Target, an Imm-5-like domain-containing protein: MDKLTFLLPEEISLLTKDEVIHRLIRFLSMSPCCLDEGIKDALKILVNYLEENITVFHARKRAFQIHQEAREETDPYKKMIKRACGHIVSTIHVKTHALRAIDYLNKALRLKEGNLHD

Starting binder, a nanobody numbered sequentially along its chain: EVQLVESGGGLVQPGGSLRLSCAASGSISGALSMAWYRQAPGKGRELVAGIVDYSYTNYADSVKGRFTISRDNAKNTLYLQMNSLRPEDTAVYYCAFIFSRRGSDTRKRYWGQGTLVTVSS

A model of the two together, with the target as the first chain:
């Protein structure tokens, strides 16, 4: 079982946005997915937000740009990773985006596993 | 209310080392972010090193490989190990902690009073 899980849907109502972001930073920094440059960049944006080095407004603009890049991506695996990155950054605006990010990371994992066998 | 007290500054020769400490008056286990900043005479305050949780550290390019940030929750203390010091590292060093306010998505940042580091031959 290679499903990525660090935050269950029922947990999120018990956490503040900043607590969700903190857990997401921990998860991403310890995961093999942190080798992806897009994931690294999204992670830096989360950290900069917690350090008060960027505003919610700037983070939202970056998320919008990332979602645009994902729409233009033709490789299914890369597309799922870019959608995950957009949701990672969007967590700064609304905490439930962390759940969407996890979903897209799992979709990317399933695509990679499918390519190895079929 | 959290109070932060920096210590460990002083006069050191180029190439020397110092270890800065930032002692907190309360538990640091709940901090969202902890960081060291510095301010050289006539310049703005700049980030030197930050730590989120135990796993993510970030450094200014000018100090990468020379400075190490760490934390000790049992002592409620943040550290900055500074090696291979250069005259350009001369500044007042401040620690800063950011906590989430209970019951809201707002934050509170606390600053220490600073500790002077002078790197001079």
């Amino acid at each position: 079982m290679d499903k990525l899980t660090f935050l269950l849907p029922e947990e999120i109502s018990l956490l503040t946005k900043d607590e969700v972001i903190h857990r997401l930073i921990r998860f991403l920094s310890m995961s093999p997915c942190c080798l992806d440059e897009g994931i690294k960049d999204a992670l830096k944006i989360l950290v900069n937000y917690l350090e008060e080095n960027i505003t919610v407004f700037h983070a939202r603009k970056r998320a919008f740009q990332i979602h645009q890049e994902a729409r233009e991506e033709t490789d299914p695996y890369k597309k799922m990773i870019k959608r995950a990155c957009g949701h990672i950054v969007s967590t700064i605006h609304v905490k439930t985006h962390a759940l969407r990010a996890i979903d897209y990371l799992n979709k990317a994992l399933r695509l990679k596993e499918g390519n190895l066998h079929d | 209310e959290v109070q932060l007290v920096e210590s460990g500054g002083g006069l050191v020769q180029p190439g020397g080392s110092l270890r800065l400490s930032c002692a907190a008056s309360g538990s640091i286990s709940g901090a969202l972010s902890m960081a060291w900043y510095r301010q050289a005479p006539g310049k703005g305050r700049e980030l030197v090193a930050g730590i989120v949780d135990y796993s993510y550290t970030n450094y200014a390019d000018s100090v990468k490989g020379r400075f190490t940030i760490s934390r000790d929750n049992a002592k409620n203390t943040l550290y900055l190990q500074m090696n291979s010091l250069r005259p350009e590292d001369t500044a007042v060093y401040y620690c800063a902690f950011i906590f989430s306010r209970r019951g809201s998505d707002t934050r509170k940042r606390y600053w220490g009073q600073g500790t002077l580091v002078t790197v001079s031959s």

The site was mostly helical. The target's Ile25, Val47 and Leu50 offered nonpolar surface, alongside acidic Asp18, Glu51 and Glu52 and basic Arg26. The binder's CDR2 laid Val52 and Tyr56 against target Ile25 and Val47, while CDR1 and CDR3 met target Asp18. All structures and binding effects here were computed, and none was measured. Each variant was built from the best design so far, called the reference, and compared with it.

The first variant combined N58K, R107L and R109K, and predicted affinity decreased. Binder Asn58 had hydrogen-bonded to target Glu51, while Arg107 and Arg109 had formed salt bridges with target Asp18 and Glu52, respectively. Leucine cannot replace a charge pair, but the variant could not be placed reliably, so the cause remained uncertain.

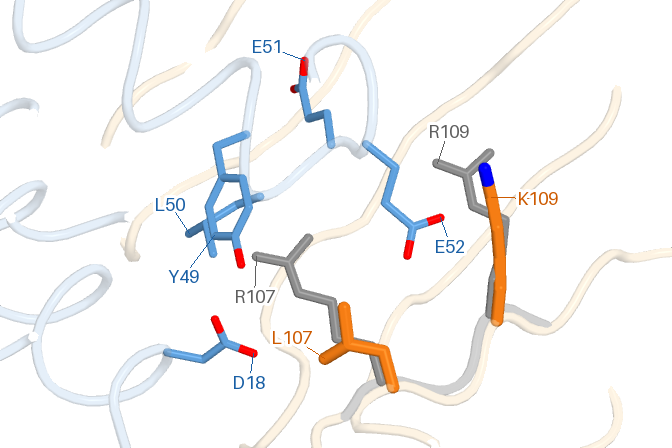
R107L and R109K near target Asp18, Glu51 and Glu52, with old side chains gray, new ones orange and target residues blue. Throughout, dashed lines are the polar contacts of just the one model drawn; the text counts only contacts that most of the models share.

S33D, I51R and V52I together were inferior by the score, with no dependable binding geometry. Binder Ser33 and Ile51 had only grazed target Glu51. Placing aspartate near that acid, or enlarging the binder's already packed Val52, could have been responsible.

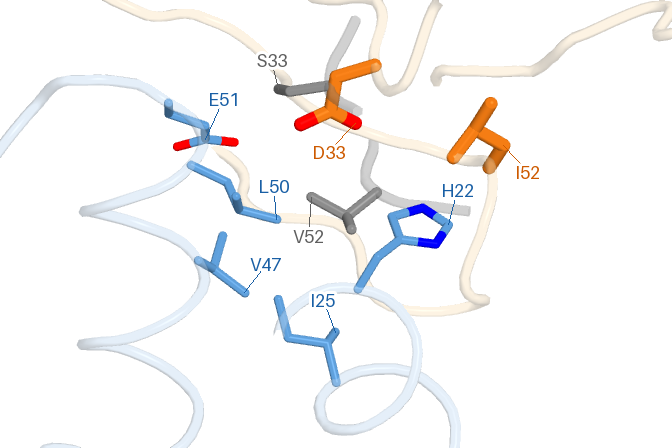
V52I and S33D near target Ile25, Val47 and Glu51.

N58K alone, in CDR2, was predicted to be harmful. Lysine might seem a natural partner for target Glu51, but it may have been too long to replace asparagine's hydrogen bond. The modelled complex was too uncertain to tell.

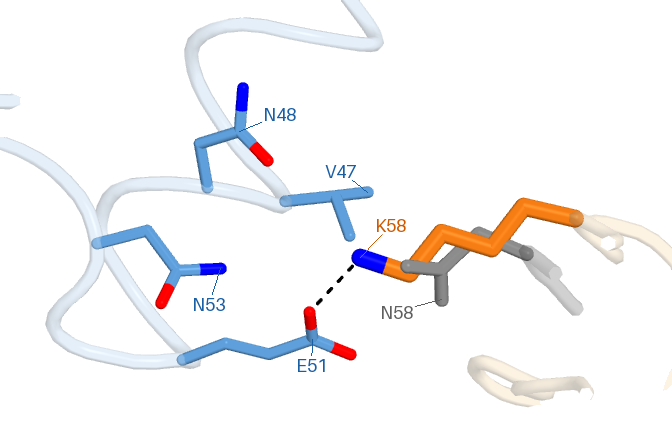
N58K near target Val47 and Glu51.

S55P, also in CDR2, was predicted to be harmless but did not displace the reference. The hydrogen bond to target Ser29 disappeared, and binder Val52 left target Ile25 for His22, Leu50 and Glu51. Losses and gains may have balanced.

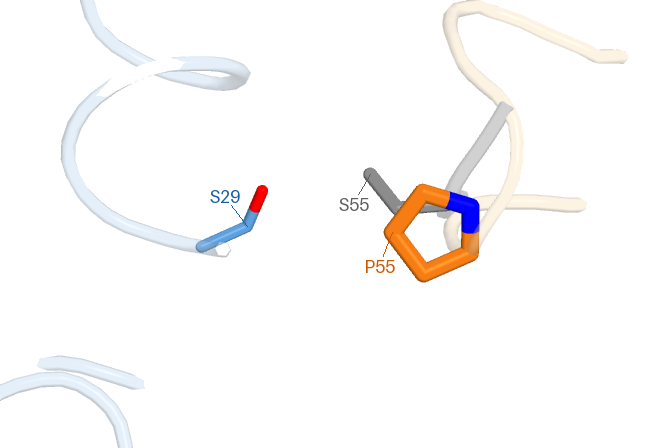
S55P beside target Ser29.

With R109H in CDR3, predicted binding was weaker and the binder's placement unclear. Arginine had reached both the backbone of target Glu51 and the carboxylate of Glu52. Histidine, shorter and mostly neutral, was probably a poor substitute.

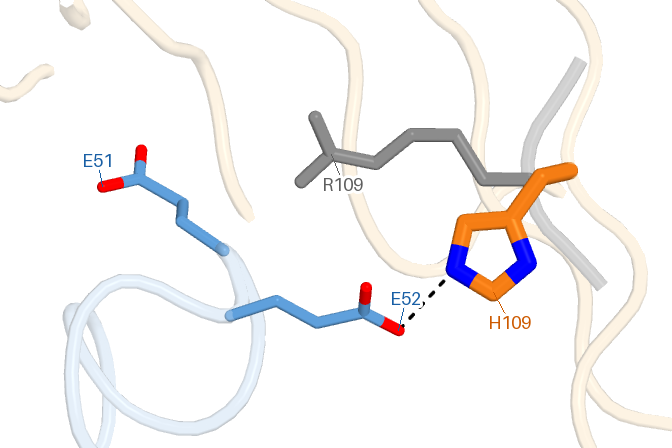
R109H beside target Glu51 and Glu52.

S33W, Y56F and R107F jointly decreased predicted affinity. Besides its salt bridge, binder Arg107 had donated hydrogen bonds to the backbone of target Tyr49 and Leu50. Phenylalanine can do neither, although without a trustworthy structure the other mutations remained suspects too.

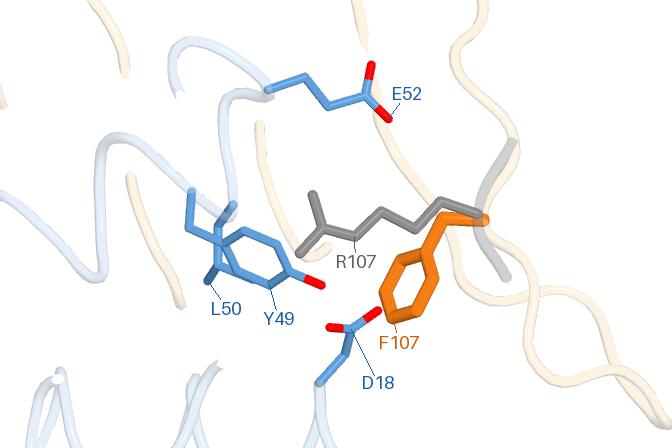
R107F near target Asp18, Tyr49 and Leu50.

The combination of L32Y, Y56W and R107N was inferior by the score and gave no convincing complex. It enlarged two packed binder residues and removed the positive charge facing target Asp18. Any of these changes could have contributed.

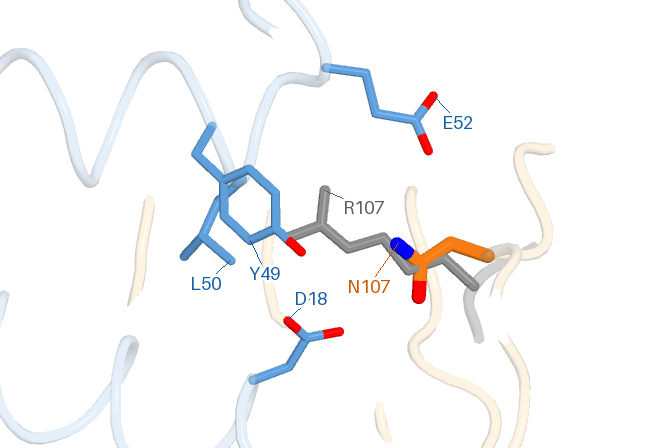
R107N near target Asp18, Tyr49 and Leu50.

R107K increased predicted affinity, and this variant became the reference. The CDR3 lysine kept the salt bridge to target Asp18, hydrogen-bonded to Tyr49 and lay against Leu50 and, newly, Glu52. Arginine's backbone hydrogen bonds were apparently dispensable when a slimmer side chain supplied the charge.

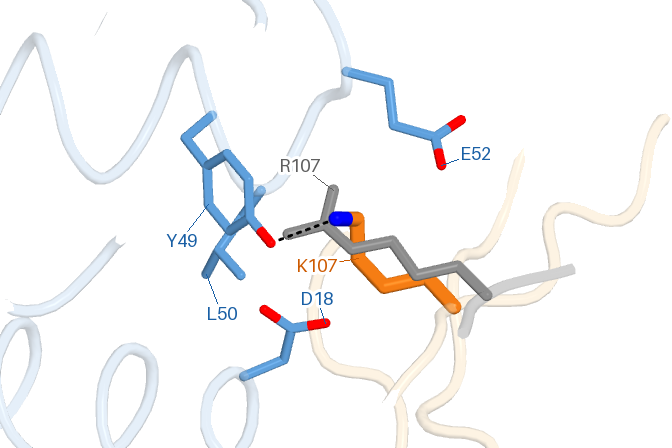
R107K among target Asp18, Tyr49, Leu50 and Glu52.

D105G left predicted binding about the same and was not kept. Binder Asp105, in CDR3, had hydrogen-bonded to the backbone of target Lys17, whereas glycine merely brushed Asp18. That bond seemed to be worth little.

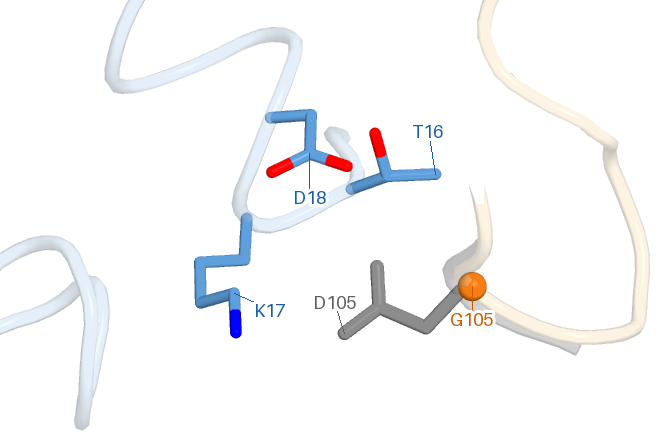
D105G near target Thr16, Lys17 and Asp18.

After D53S, predicted affinity decreased sharply. This CDR2 aspartate had rested against target Arg26 and formed a salt bridge with it. Neutral serine gave no reliable placement, suggesting that the charge pair anchored the loop.

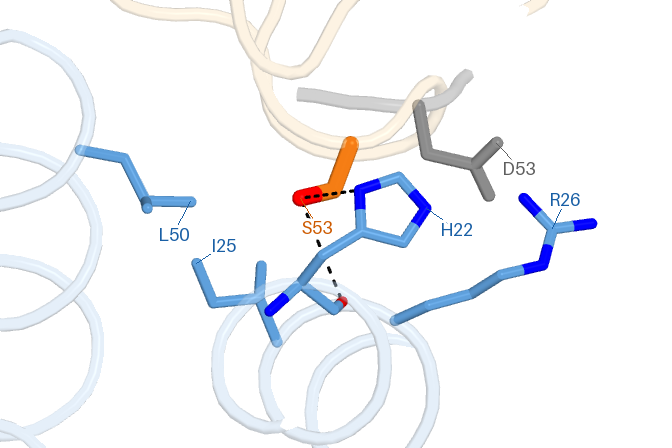
D53S near target His22 and Arg26.

S100R, T106E and K107R, all in CDR3, were far inferior by the score and left the geometry unresolved. Binder Ser100 had hydrogen-bonded to target Thr16 and packed against Glu19, where arginine may have been too bulky. The variant also undid the favorable lysine, so the blame could not be divided.

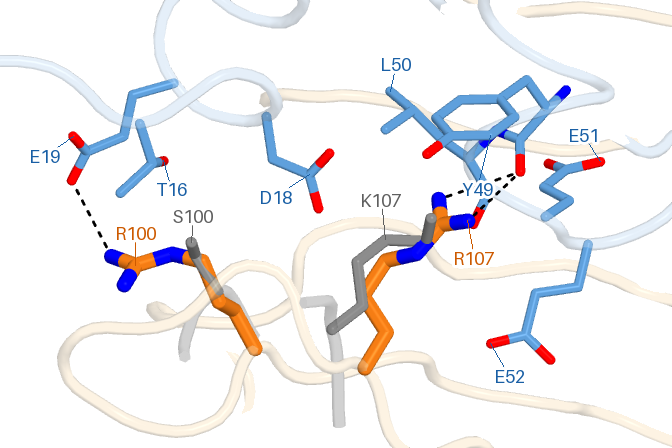
K107R and S100R near target Thr16, Asp18 and Glu19.

V52L made predicted binding much weaker. Valine had touched both target Ile25 and Val47, but leucine kept only Ile25, and binder Ile98 lost contact with target Glu52. Both side chains are hydrophobic, so shape probably mattered: a longer one may have shifted the binder on the helices.

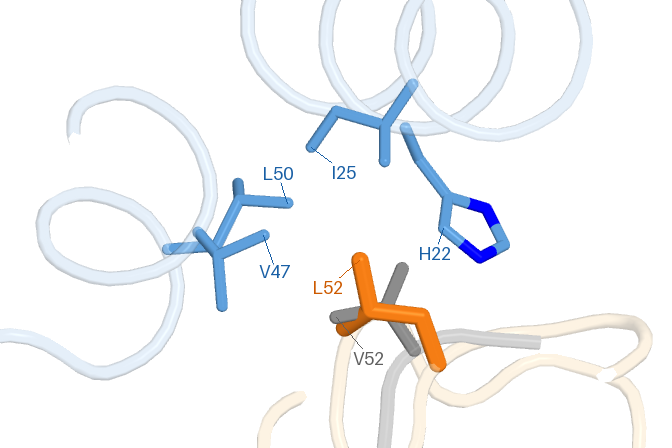
V52L near target Ile25 and Val47.

S33R, in CDR1, was superior by the score and joined R107K in the reference. Where serine had hardly reached the target, arginine lay against its Val47 and Glu51 and formed a salt bridge with the latter. Binder Tyr37 and Arg109 also engaged that carboxylate, while Asn58 released it, and binder Val52 traded target Val47 for His22. The new polar network plausibly outweighed the losses.

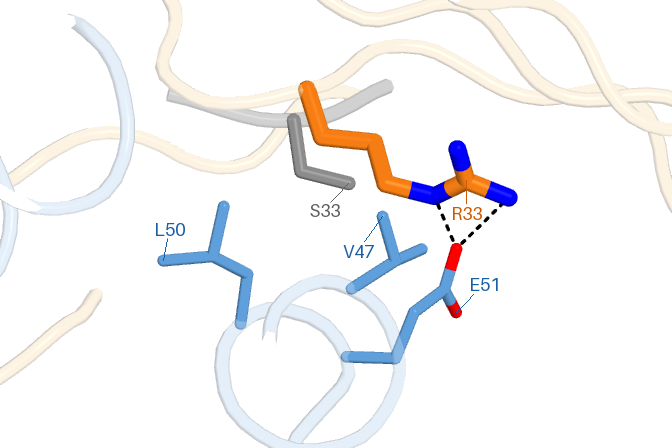
S33R near target Val47, Leu50 and Glu51.

Y56W on its own was predicted to be very harmful. The CDR2 tyrosine had covered target Ile25, Ser29, Leu43 and Val47. Tryptophan gave up Ser29 and Leu43 and met Lys44 instead, suggesting that the larger ring could not settle into the same surface.

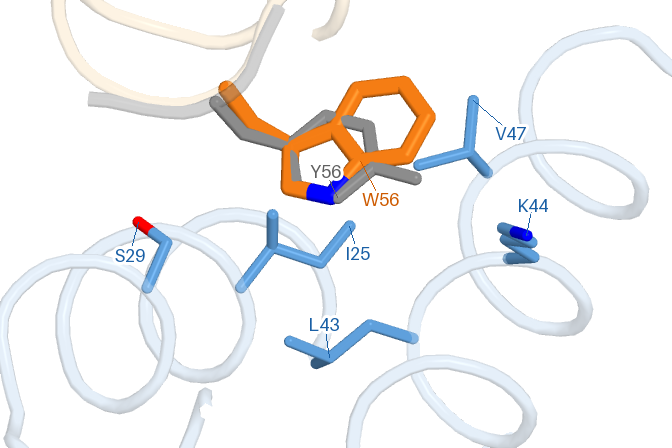
Y56W among target Ile25, Ser29, Leu43, Lys44 and Val47.

With L32I in CDR1, predicted affinity decreased. Leucine had packed against target Asp18, Glu19 and His22, with its backbone hydrogen-bonded to His22. Isoleucine lost that bond and the Glu19 contact, and binder Arg33 slipped off target Val47. Branching nearer the backbone may have disturbed the loop.

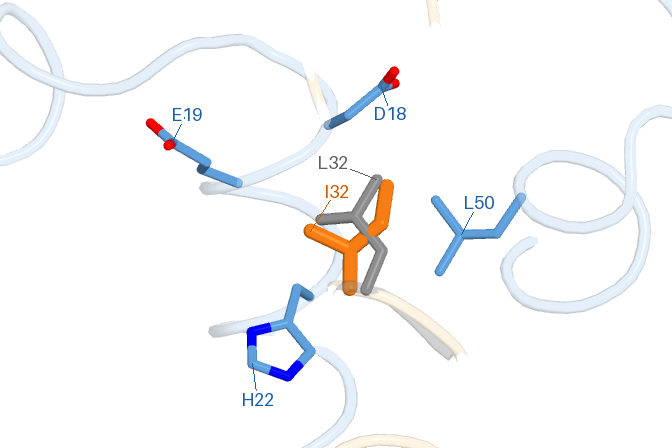
L32I near target Asp18, Glu19 and His22.

Combining L32I with D105N and T106I gave much weaker predicted binding. Binder Ile32 retained only target His22, Asn105 contacted target Lys17 and the Asp18 backbone, and Ile106 found no lasting partner. Poorer CDR1 packing probably contributed, but the CDR3 mutations were not isolated.

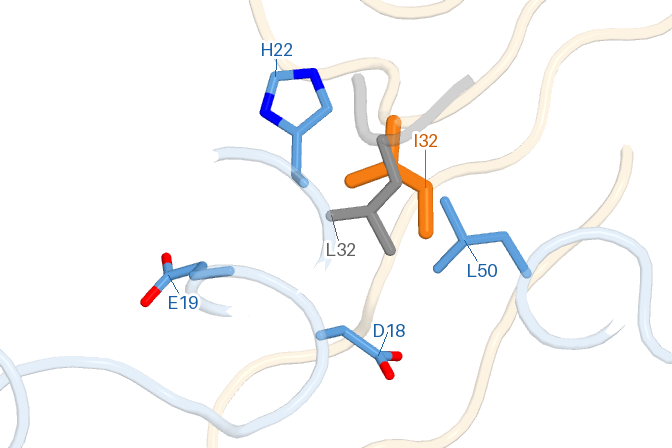
L32I, from the triple variant, near target Asp18 and His22.

L32V, S55V and D105Q were together far inferior by the score. Binder Val32 kept leucine's packing partners but lost the backbone bond to target His22. Binder Val55 packed against target Arg26, Ser29 and Met30 without serine's hydrogen bond, and Gln105 only skimmed target Lys17. Added packing apparently did not repay the lost polar contacts.

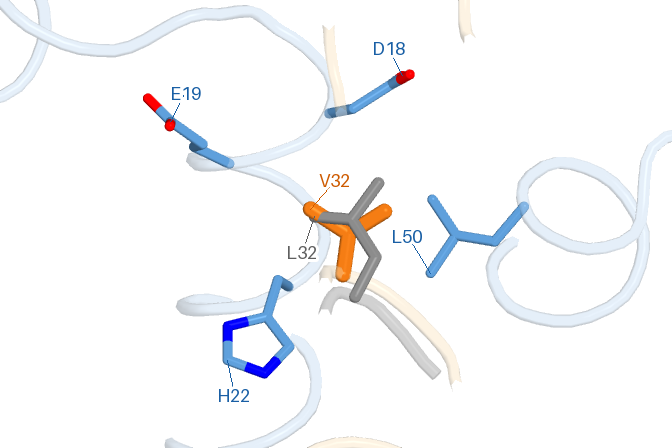
L32V near target Asp18, Glu19 and His22.

I98P greatly decreased predicted affinity, and no credible arrangement emerged. The isoleucine, early in CDR3, had leaned on target Glu51. Proline restricts the backbone and lacks an amide hydrogen, so it may have distorted the loop as well as removing packing.

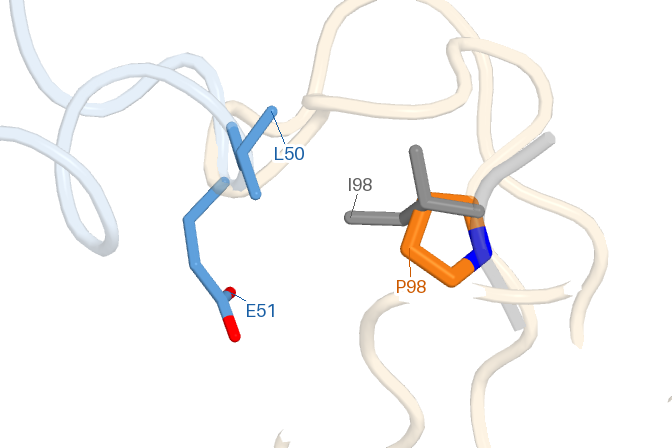
I98P near target Leu50 and Glu51.

N58D, R102P and D105N were jointly predicted to be helpful and were carried forward. Binder positions 58 and 102 had no persistent target contact before or after. Binder Asn105 gave up the bond to the target Lys17 backbone, while Ser100 gained packing against target Glu19. These contacts did not readily explain the improvement, and no single mutation could be credited.

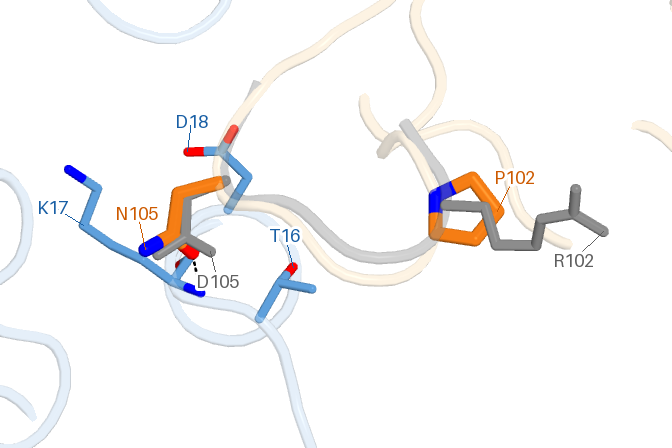
D105N and R102P with target Thr16, Lys17 and Asp18.

That variant was the best overall and far superior to the start by the score. It carried S33R, N58D, R102P, D105N and R107K, and its interface was predicted with confidence.

Final binder: EVQLVESGGGLVQPGGSLRLSCAASGSISGALRMAWYRQAPGKGRELVAGIVDYSYTDYADSVKGRFTISRDNAKNTLYLQMNSLRPEDTAVYYCAFIFSRPGSNTKKRYWGQGTLVTVSS

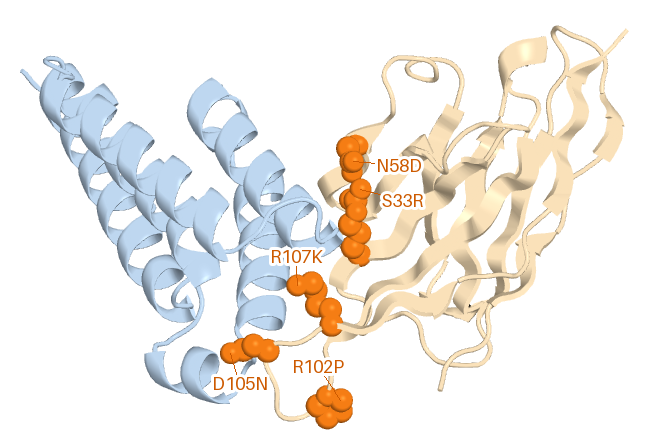
The final complex, with the target pale blue, the binder pale orange and side chains that differ from the start as orange spheres.

For this target, the predictions favored well-placed complementary charges: binder Lys107 at target Asp18, binder Asp53 at target Arg26, and binder Arg33 and Arg109 at target Glu51, supported by the framework's Tyr37. They also favored closely fitted packing, with binder Leu32 against target Asp18, Glu19 and His22, a compact Val52 against target His22 and Ile25, Tyr56 across the nonpolar patch, and Ile98 against target Glu51. Binder Ser55 and Ser100 added hydrogen bonds from small side chains, although position 55, like 105, tolerated some change. The predictions argued against removing the charge at binder position 53 or 109, enlarging 52 or 56, or placing a β-branched residue at 32, lysine at 58 or proline at 98.